Q: What are the starting molecules, and how do they sit together?

The target is olivetolic acid cyclase from Cannabis sativa: MAVKHLIILKFKDEITEAQKEEFFKTYVNLVNIIPAMKDVYWGKDVTQKNKEEGYTHIVEVTFESVETIQDYIIHPAHVGFGDVYRSFWEKLLIFDYTPRK

The starting binder is a nanobody: QVQLQESGGGLVQAGGSLRLSCAASGSTSSIIETGWYRQAPGKLRELVAAISKDGSTDYADSVKGRFTISRDNAKNTVYLQMNSLKAEDTAVYYCNALTQEGRLFNNYWGQGTQVTVSS

In silico complex, binder last:
């Protein structure tokens, strides 16, 4: 059953818009390297409700199962992304779910 | 909340050694990884070495065999032993702690310590 992996994040204040675009462009390209990743979308919060929490952006990745998320987590390309871009973000909130209607 | 304090930086000749220390305080039980990053002027901050809660270590290729990360759990302190230093190791070195509380991940950074390697 398909799983949506959501990453809601807050960038550090000093990170420029150009750096944020680099972050997402590089992350999205992981779909071409990591077989477990099926689709990647990202966006900025457009309604800005609950702004006191400070989160501004979301990434959504589709996996075939919870098991394949683990393959992504340990994949060298994902680890390498984290090593380069850890300094861009302040905090993350992760939520995994199976879509239902 | 986690606070990090780096120490041990300075000026050293190429081929020399330095030992950096990173003392953690606050909610240290939530730390799942502590590491050292460095930033040279005009460059992005890059990983140097990290040590996870289970003791596993990771090193940048450029420092393998020269640098060693270690941890003293009793002092909540992580060390970076830097041997055979090169001019390209010149940077501000930052301690990083990654914490996890359920689904929430936070990054904490120290203020940095300068390492300057002269030829």
């Amino acid at each position: 059953m398909a799983v949506k992996h959501l990453i809601i994040l807050k960038f550090k204040d000093e990170i420029t818009e150009a750096q944020k675009e680099e972050f997402f462009k590089t992350y999205v390209n992981l779909v071409n390297i990591i077989p477990a990743m099926k689709d990647v979308y990202w966006g900025k919060d457009v309604t800005q409700k609950n702004k006191e929490e400070g989160y501004t952006h979301i990434v959504e990745v589709t996996f075939e199962s919870v098991e394949t998320i683990q393959d992504y987590i340990i994949h060298p390309a994902h680890v390498g992304f984290g090593d380069v871009y850890r300094s861009f973000w302040e905090k993350l909130l992760i939520f995994d779910y199976t879509p239902r209607k | 909340q986690v606070q990090l304090q780096e120490s041990g930086g300075g000026l050293v000749q190429a081929g020399g050694s330095l030992r950096l220390s990173c003392a953690a305080s606050g909610s240290t039980s939530s730390i799942i990884e502590t590491g050292w990053y460095r930033q040279a002027p005009g460059k992005l901050r890059e990983l140097v070495a990290a040590i996870s809660k289970d003791g596993s270590t990771d090193y940048a290729d450029s420092v393998k065999g020269r640098f060693t990360i270690s941890r003293d759990n009793a002092k909540n302190t992580v060390y970076l032993q830097m041997n055979s230093l090169k001019a390209e190791d010149t940077a501000v070195y930052y301690c990083n702690a990654l914490t996890q509380e359920g689904r929430l991940f936070n990054n904490y950074w120290g203020q940095g310590t300068q390492v300057t390697v002269s030829s």

A: All structures here are modeled, and every verdict on binding is a prediction drawn from those models, with nothing measured. Numbering runs sequentially along each chain, without an antibody numbering scheme.

The binder's CDR3 lies along a target strand, where binder Arg103, Phe105 and Asn107 form backbone hydrogen bonds with target Ile94, Leu92 and Glu90, respectively. On the adjoining target helix, Arg86 meets binder Glu33, Tyr37, Asn96, Asn107 and Trp109. Binder framework residues Leu44, Arg45 and Leu47 rest against target Phe88, Ser87 and Asp83.

Q: What happens when the binder's phenylalanine 105 is swapped to leucine?

A: The swap is predicted to be harmless, with no gain, so the starting design remains the current lead. Leucine keeps the backbone bond to target Leu92 and the contact with Ile94, but loses Trp89. An aromatic ring seems dispensable here.

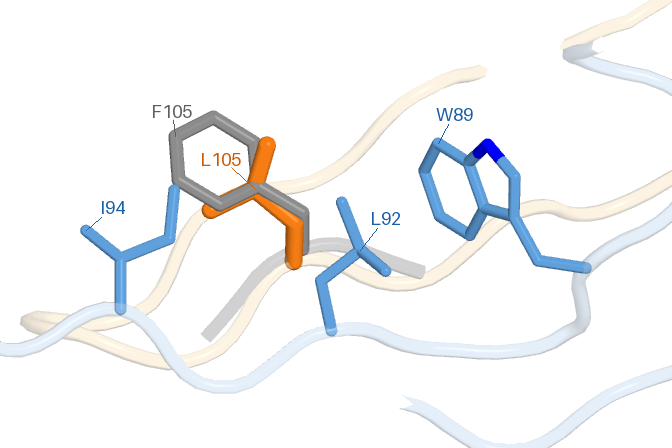
Phenylalanine 105 to leucine beside target Trp89, Leu92 and Ile94, with the old side chain gray, the new one orange and target residues blue. In every panel, a dashed line is a polar contact in that particular model; a bond that most other predictions lack is treated as absent in the text.

Q: What about aspartate 58 to tyrosine, together with leucine 98 to isoleucine?

A: This variant ranks lower. In CDR2, Tyr58 removes a negative charge near target Asp83 but finds no lasting partner. In CDR3, Ile98 keeps target Trp89 and adds Arg86, while binder Asn107 stops resting against that arginine. The branched isoleucine may disturb its neighbors, though neither swap is isolated.

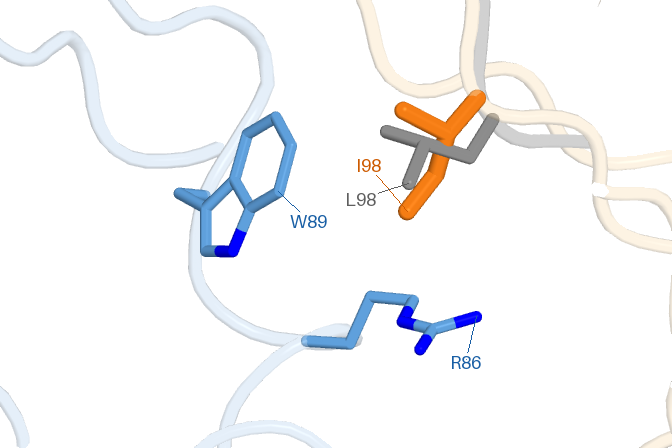
Leucine 98 to isoleucine, with target Arg86 and Trp89.

Q: And leucine 104 to serine with phenylalanine 105 to tyrosine?

A: The pair is predicted to improve binding, and this variant becomes the current lead. Leu104 only grazes target Tyr55, Lys91, Leu92 and Leu93, and Ser104 grazes just the leucines. Tyr105 keeps phenylalanine's contacts with target Trp89, Leu92 and Ile94. Polar hydroxyls may suit partly exposed positions, but the contacts neither explain the gain nor show which swap supplies it.

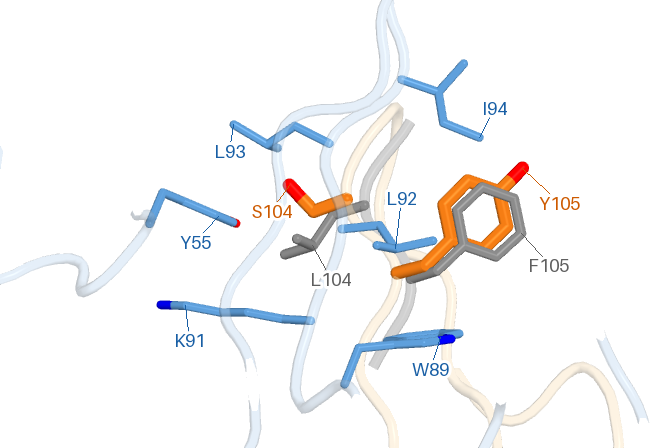
Leucine 104 to serine and phenylalanine 105 to tyrosine, with target Tyr55, Trp89 and Lys91 through Ile94.

Q: With those swaps in place, how does asparagine 107 to histidine fare?

A: It ranks far lower, and the model cannot place the binder reliably. Asn107 nestles against target Arg86, Trp89 and Glu90, hydrogen-bonding to the backbone of Arg86 and Trp89 while its own backbone pairs with Glu90. A histidine ring probably cannot reproduce the geometry of that small amide.

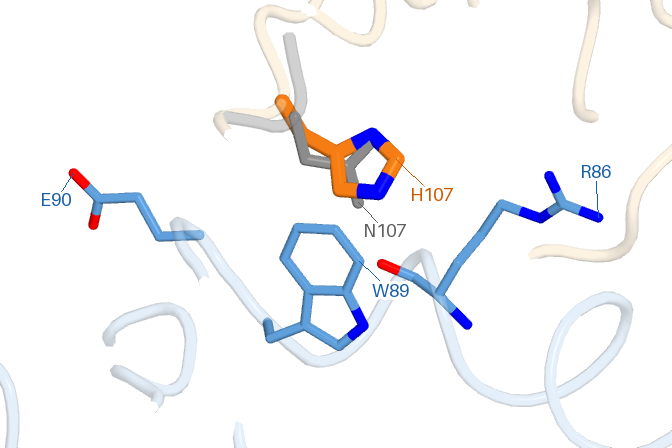
Asparagine 107 to histidine, with target Arg86, Trp89 and Glu90.

Q: What does asparagine 106 to glutamate do?

A: Predicted binding is about the same, and the swap is not kept. Asn106 merely brushes target Trp89, Glu90 and Lys91, whereas Glu106 lies against Lys91. Their opposite charges form no salt bridge in the model, which may be why the closer contact adds little.

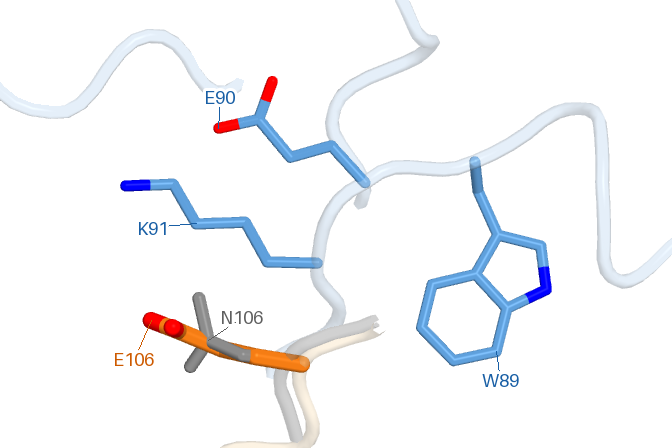
Asparagine 106 to glutamate, with target Trp89, Glu90 and Lys91.

Q: How about leucine 98 to isoleucine with asparagine 107 to threonine?

A: This is expected to be a much weaker binder, and no dependable pose emerges. In the current lead, Leu98 and Asn107 both touch target Arg86 and Trp89. Threonine is shorter than asparagine and may not reach the target backbone, though isoleucine could share the blame.

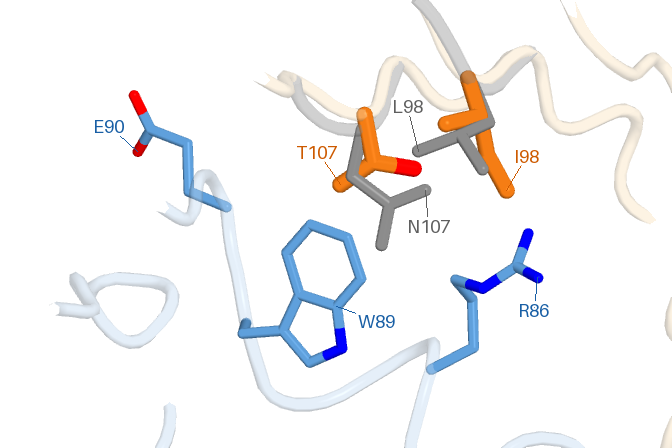
Leucine 98 to isoleucine and asparagine 107 to threonine, overlaid on the earlier design's pose with target Arg86, Trp89 and Glu90.

Q: What of asparagine 107 to tyrosine?

A: The swap is predicted to impair binding severely. The binder's placement becomes uncertain, so no new contacts can be read. Tyrosine can form hydrogen bonds, but its hydroxyl sits beyond a bulky ring, probably too far out to replace asparagine's bonds to target Arg86 and Trp89.

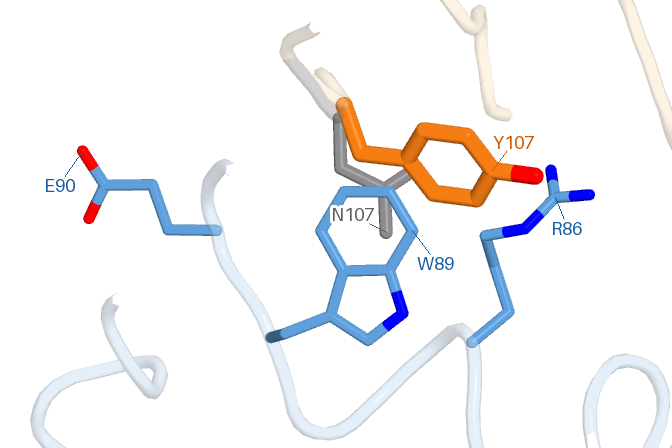
Asparagine 107 to tyrosine, overlaid on the earlier design's pose with target Arg86, Trp89 and Glu90.

Q: And asparagine 107 to tryptophan?

A: That variant is far inferior by the score, again without a trustworthy pose. Tryptophan offers a broad hydrophobic surface, but the spot between target Arg86, Trp89 and Glu90 appears to favor a compact partner for the backbone.

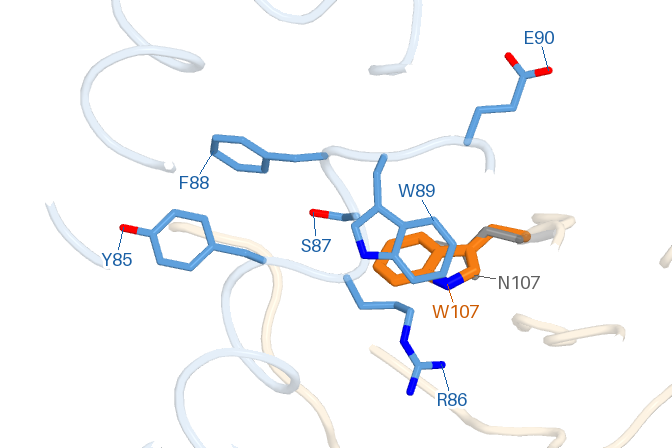
Asparagine 107 to tryptophan, overlaid on the earlier design's pose with target Tyr85 through Glu90.

Q: What comes of asparagine 96 to aspartate plus leucine 98 to glutamate?

A: Together they are predicted to be very harmful. Asn96's hydrogen bond and Leu98's contact with target Arg86 both become salt bridges, and Glu98 still touches Trp89. Binder Tyr37 gains a hydrogen bond to Arg86, and Leu44 reaches target Gln19. However, binder Glu33 now sits near the like-charged target Asp83, and Asn107 loses its snug fit against Glu90. Clustering acids and shielding them from water plausibly costs more than the bridges repay.

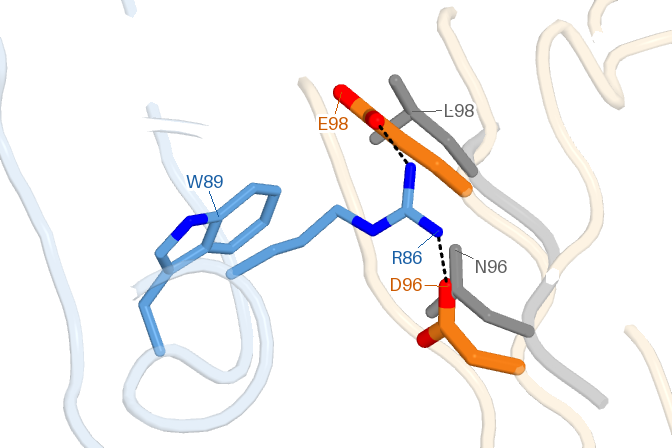
Asparagine 96 to aspartate and leucine 98 to glutamate, with target Arg86 and Trp89.

Q: How does glutamate 33 to aspartate compare, in CDR1?

A: It ranks about level with the current lead and is not carried forward. The shorter acid keeps the salt bridge to target Arg86, suggesting that either length can reach. Elsewhere, binder Arg103 loses touch with target Leu93.

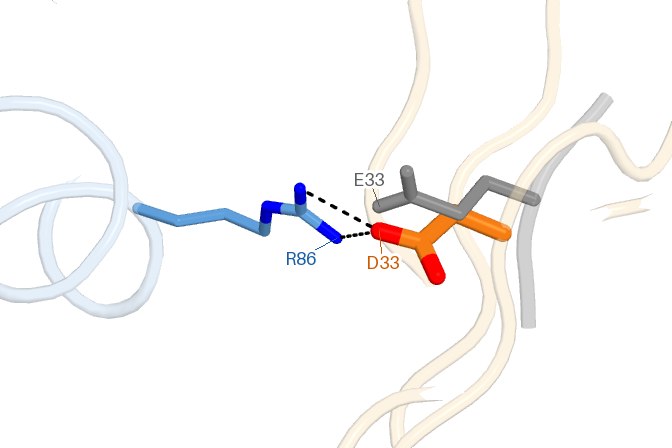
Glutamate 33 to aspartate, with target Arg86.

Q: What about tyrosine 105 to valine?

A: The prediction is essentially unchanged, so tyrosine stays. Valine retains the backbone bond to target Leu92 and the contact with Trp89, and leans on Leu92 in place of Ile94. Binder Leu44 also parts from target Phe88. A small hydrophobic side chain apparently serves here, without a ring or hydroxyl.

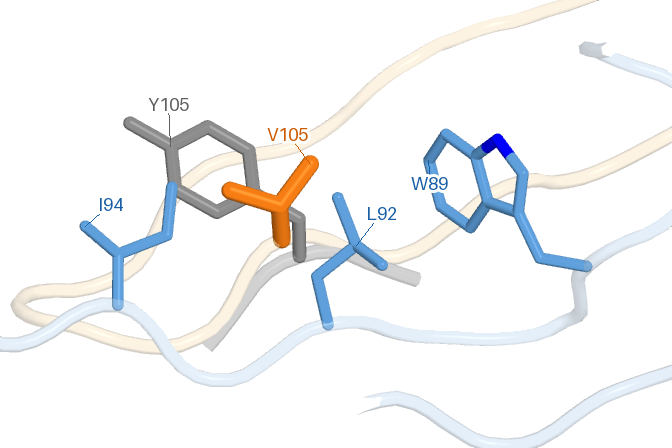
Tyrosine 105 to valine, with target Trp89, Leu92 and Ile94.

Q: What is the effect of arginine 103 to histidine?

A: It is predicted to be helpful, and His103 joins Ser104 and Tyr105 in the current lead. Arginine lies across target Leu93, Ile94 and Phe95, with its backbone bonded to Ile94. Histidine keeps that bond and the Phe95 contact, and adds a side-chain hydrogen bond to Ile94's backbone. The compact polar ring may secure the strand pairing better than a long, flexible arginine.

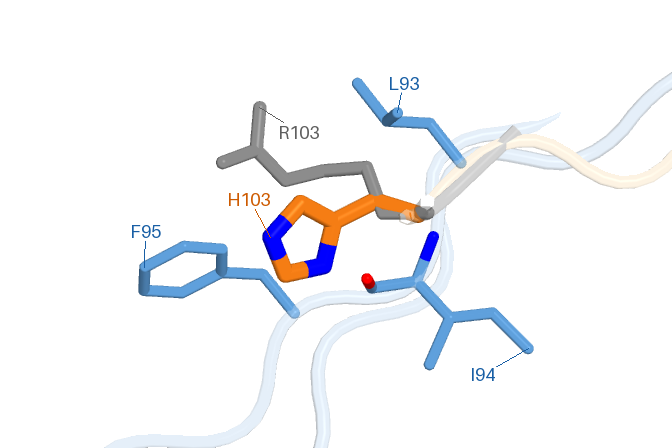
Arginine 103 to histidine, with target Leu93, Ile94 and Phe95.

Q: From there, what about asparagine 96 to glutamate with tyrosine 105 to leucine?

A: The variant ranks much lower. Asn96's hydrogen bond to target Arg86 gives way to a glancing contact, and binder Trp109 loses Arg86 too. Leu105 keeps the Leu92 backbone bond and adds hydrophobic contact with target Trp89 and Leu92 alongside Ile94. Since leucine is tolerated in the starting design, Glu96 is the likelier cause, though it is not tested alone.

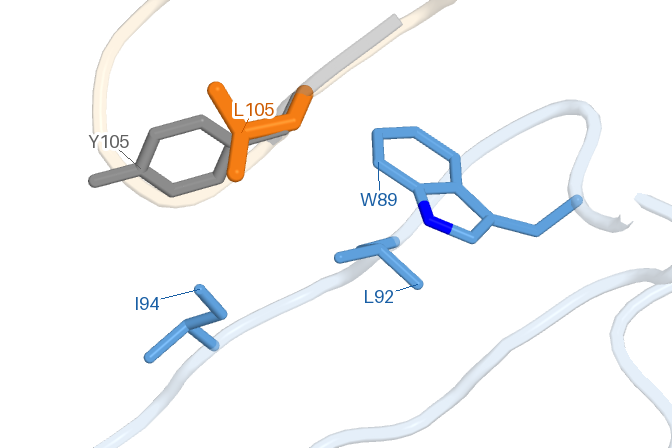
Tyrosine 105 to leucine, with target Trp89, Leu92 and Ile94.

Q: How does asparagine 106 to glutamate fare now that His103 is present?

A: Again it is predicted to be neutral, and asparagine stays. Glu106 turns a faint touch on target Lys91 into a closer one, while binder Asn107 no longer rests against Glu90. Adding negative charge here seems to offer little in either background.

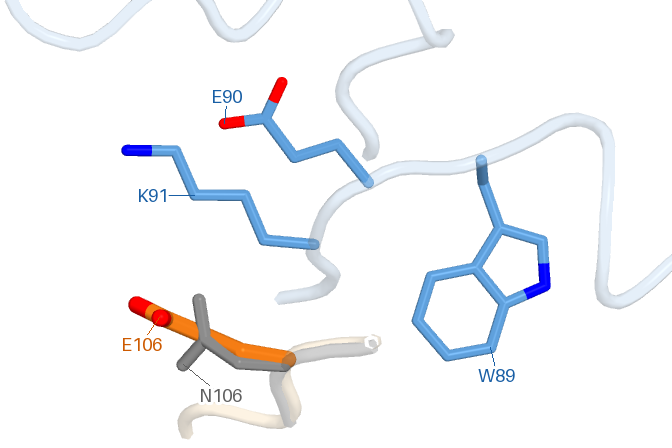
Asparagine 106 to glutamate, with target Trp89, Glu90 and Lys91.

Q: And aspartate 58 to glutamine?

A: The ranking scarcely moves, so the current lead stands. Glutamine replaces the like-charge pairing with target Asp83 by a hydrogen bond. That looks chemically favorable, and the contacts do not explain why no gain follows.

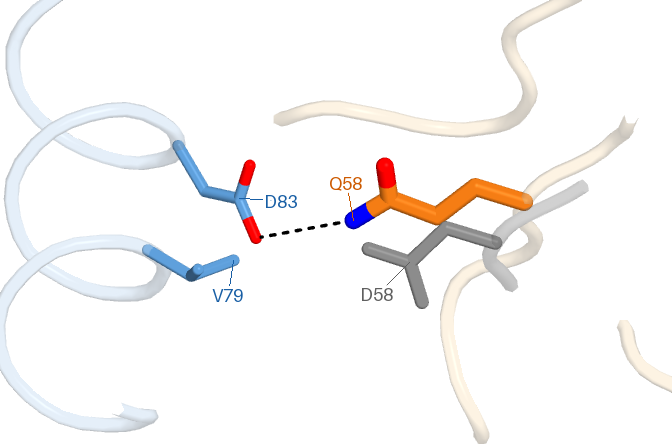
Aspartate 58 to glutamine, with target Val79 and Asp83.

Q: What happens with histidine 103 to phenylalanine and asparagine 107 to aspartate?

A: Binding is predicted to be greatly impaired, and the model settles on no reliable arrangement. Phenylalanine cannot make histidine's side-chain bond to target Ile94. Aspartate has asparagine's shape but lacks its amide hydrogens for bonding to the backbone of target Arg86 and Trp89. Either loss could matter.

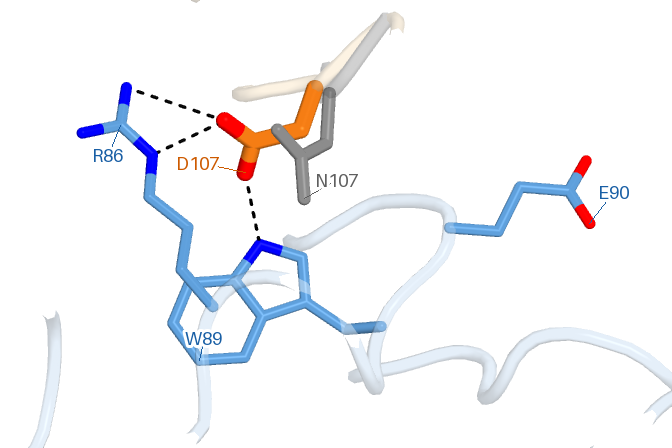
Asparagine 107 to aspartate, with target Arg86, Trp89 and Glu90.

Q: What about histidine 103 to leucine with asparagine 106 to valine?

A: A weaker binder is expected. Leu103 touches target Leu93 and Phe95 and keeps the backbone pairing with Ile94, but loses the side-chain hydrogen bond. Val106 moves against target Lys91, and binder Ser104 gains a hydrogen bond to target Tyr55. The missing histidine bond may outweigh these additions, though valine's part cannot be separated.

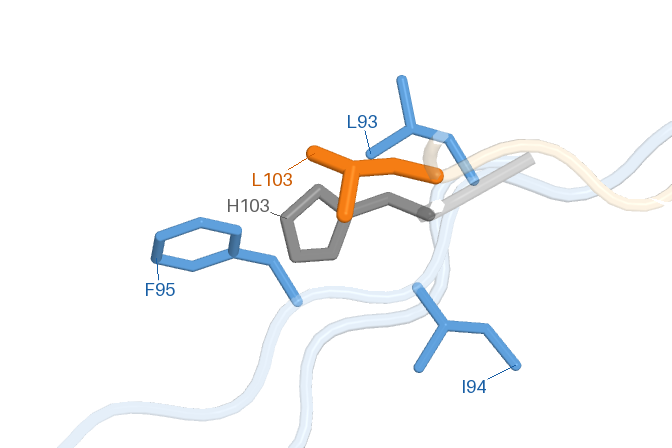
Histidine 103 to leucine, with target Leu93, Ile94 and Phe95.

Q: How does tyrosine 105 to glutamine turn out?

A: It is inferior by the score. Glutamine preserves the backbone bond to target Leu92 and the Ile94 contact, and even touches Trp89. The cost probably comes from placing a polar amide against a hydrophobic patch where phenylalanine, tyrosine, leucine and valine can all sit.

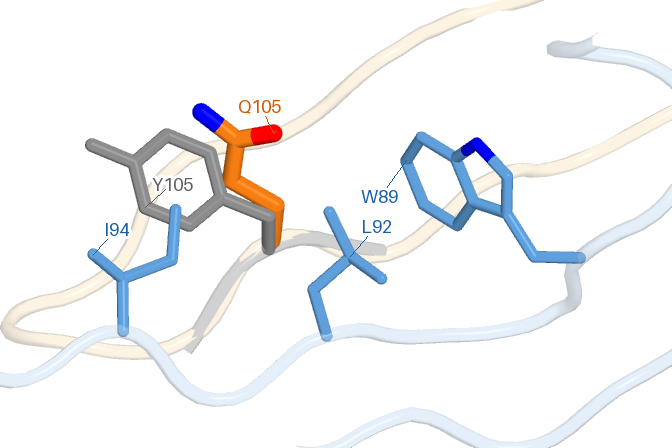
Tyrosine 105 to glutamine, with target Trp89, Leu92 and Ile94.

Q: Which design comes out best overall?

A: It is the one carrying arginine 103 to histidine, leucine 104 to serine and phenylalanine 105 to tyrosine. It ranks higher than the start, and its predicted interface is moderately confident.

Its sequence is: QVQLQESGGGLVQAGGSLRLSCAASGSTSSIIETGWYRQAPGKLRELVAAISKDGSTDYADSVKGRFTISRDNAKNTVYLQMNSLKAEDTAVYYCNALTQEGHSYNNYWGQGTQVTVSS

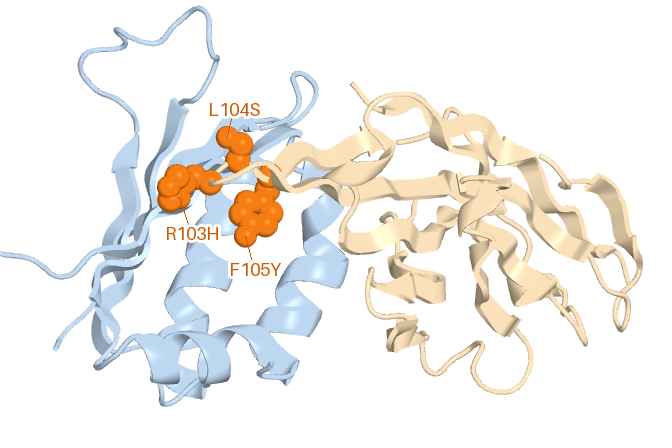
The whole final complex, with the target pale blue, the binder pale orange and side chains that differ from the start as orange spheres.

Q: What does this target want from a binder?

A: The predictions favor a CDR3 whose backbone pairs with target Ile94, Leu92 and Glu90 through binder positions 103, 105 and 107. They prefer histidine to arginine at 103, probably for its extra hydrogen bond. At 105 they favor a largely hydrophobic side chain, aromatic or not. At 107 they favor asparagine: every variant replacing it, alone or with another swap, ranks far lower. Serine at 104 is supported only as part of a pair.

Around target Arg86, they favor the existing mix of an acid at binder position 33, neutral Asn96, hydrophobic Leu98 and the framework aromatics Tyr37 and Trp109. Single swaps at 58 and 106 make little predicted difference.

They argue against bulky rings at 107, glutamine at 105 and further acids crowded around target Arg86, even when those acids form salt bridges.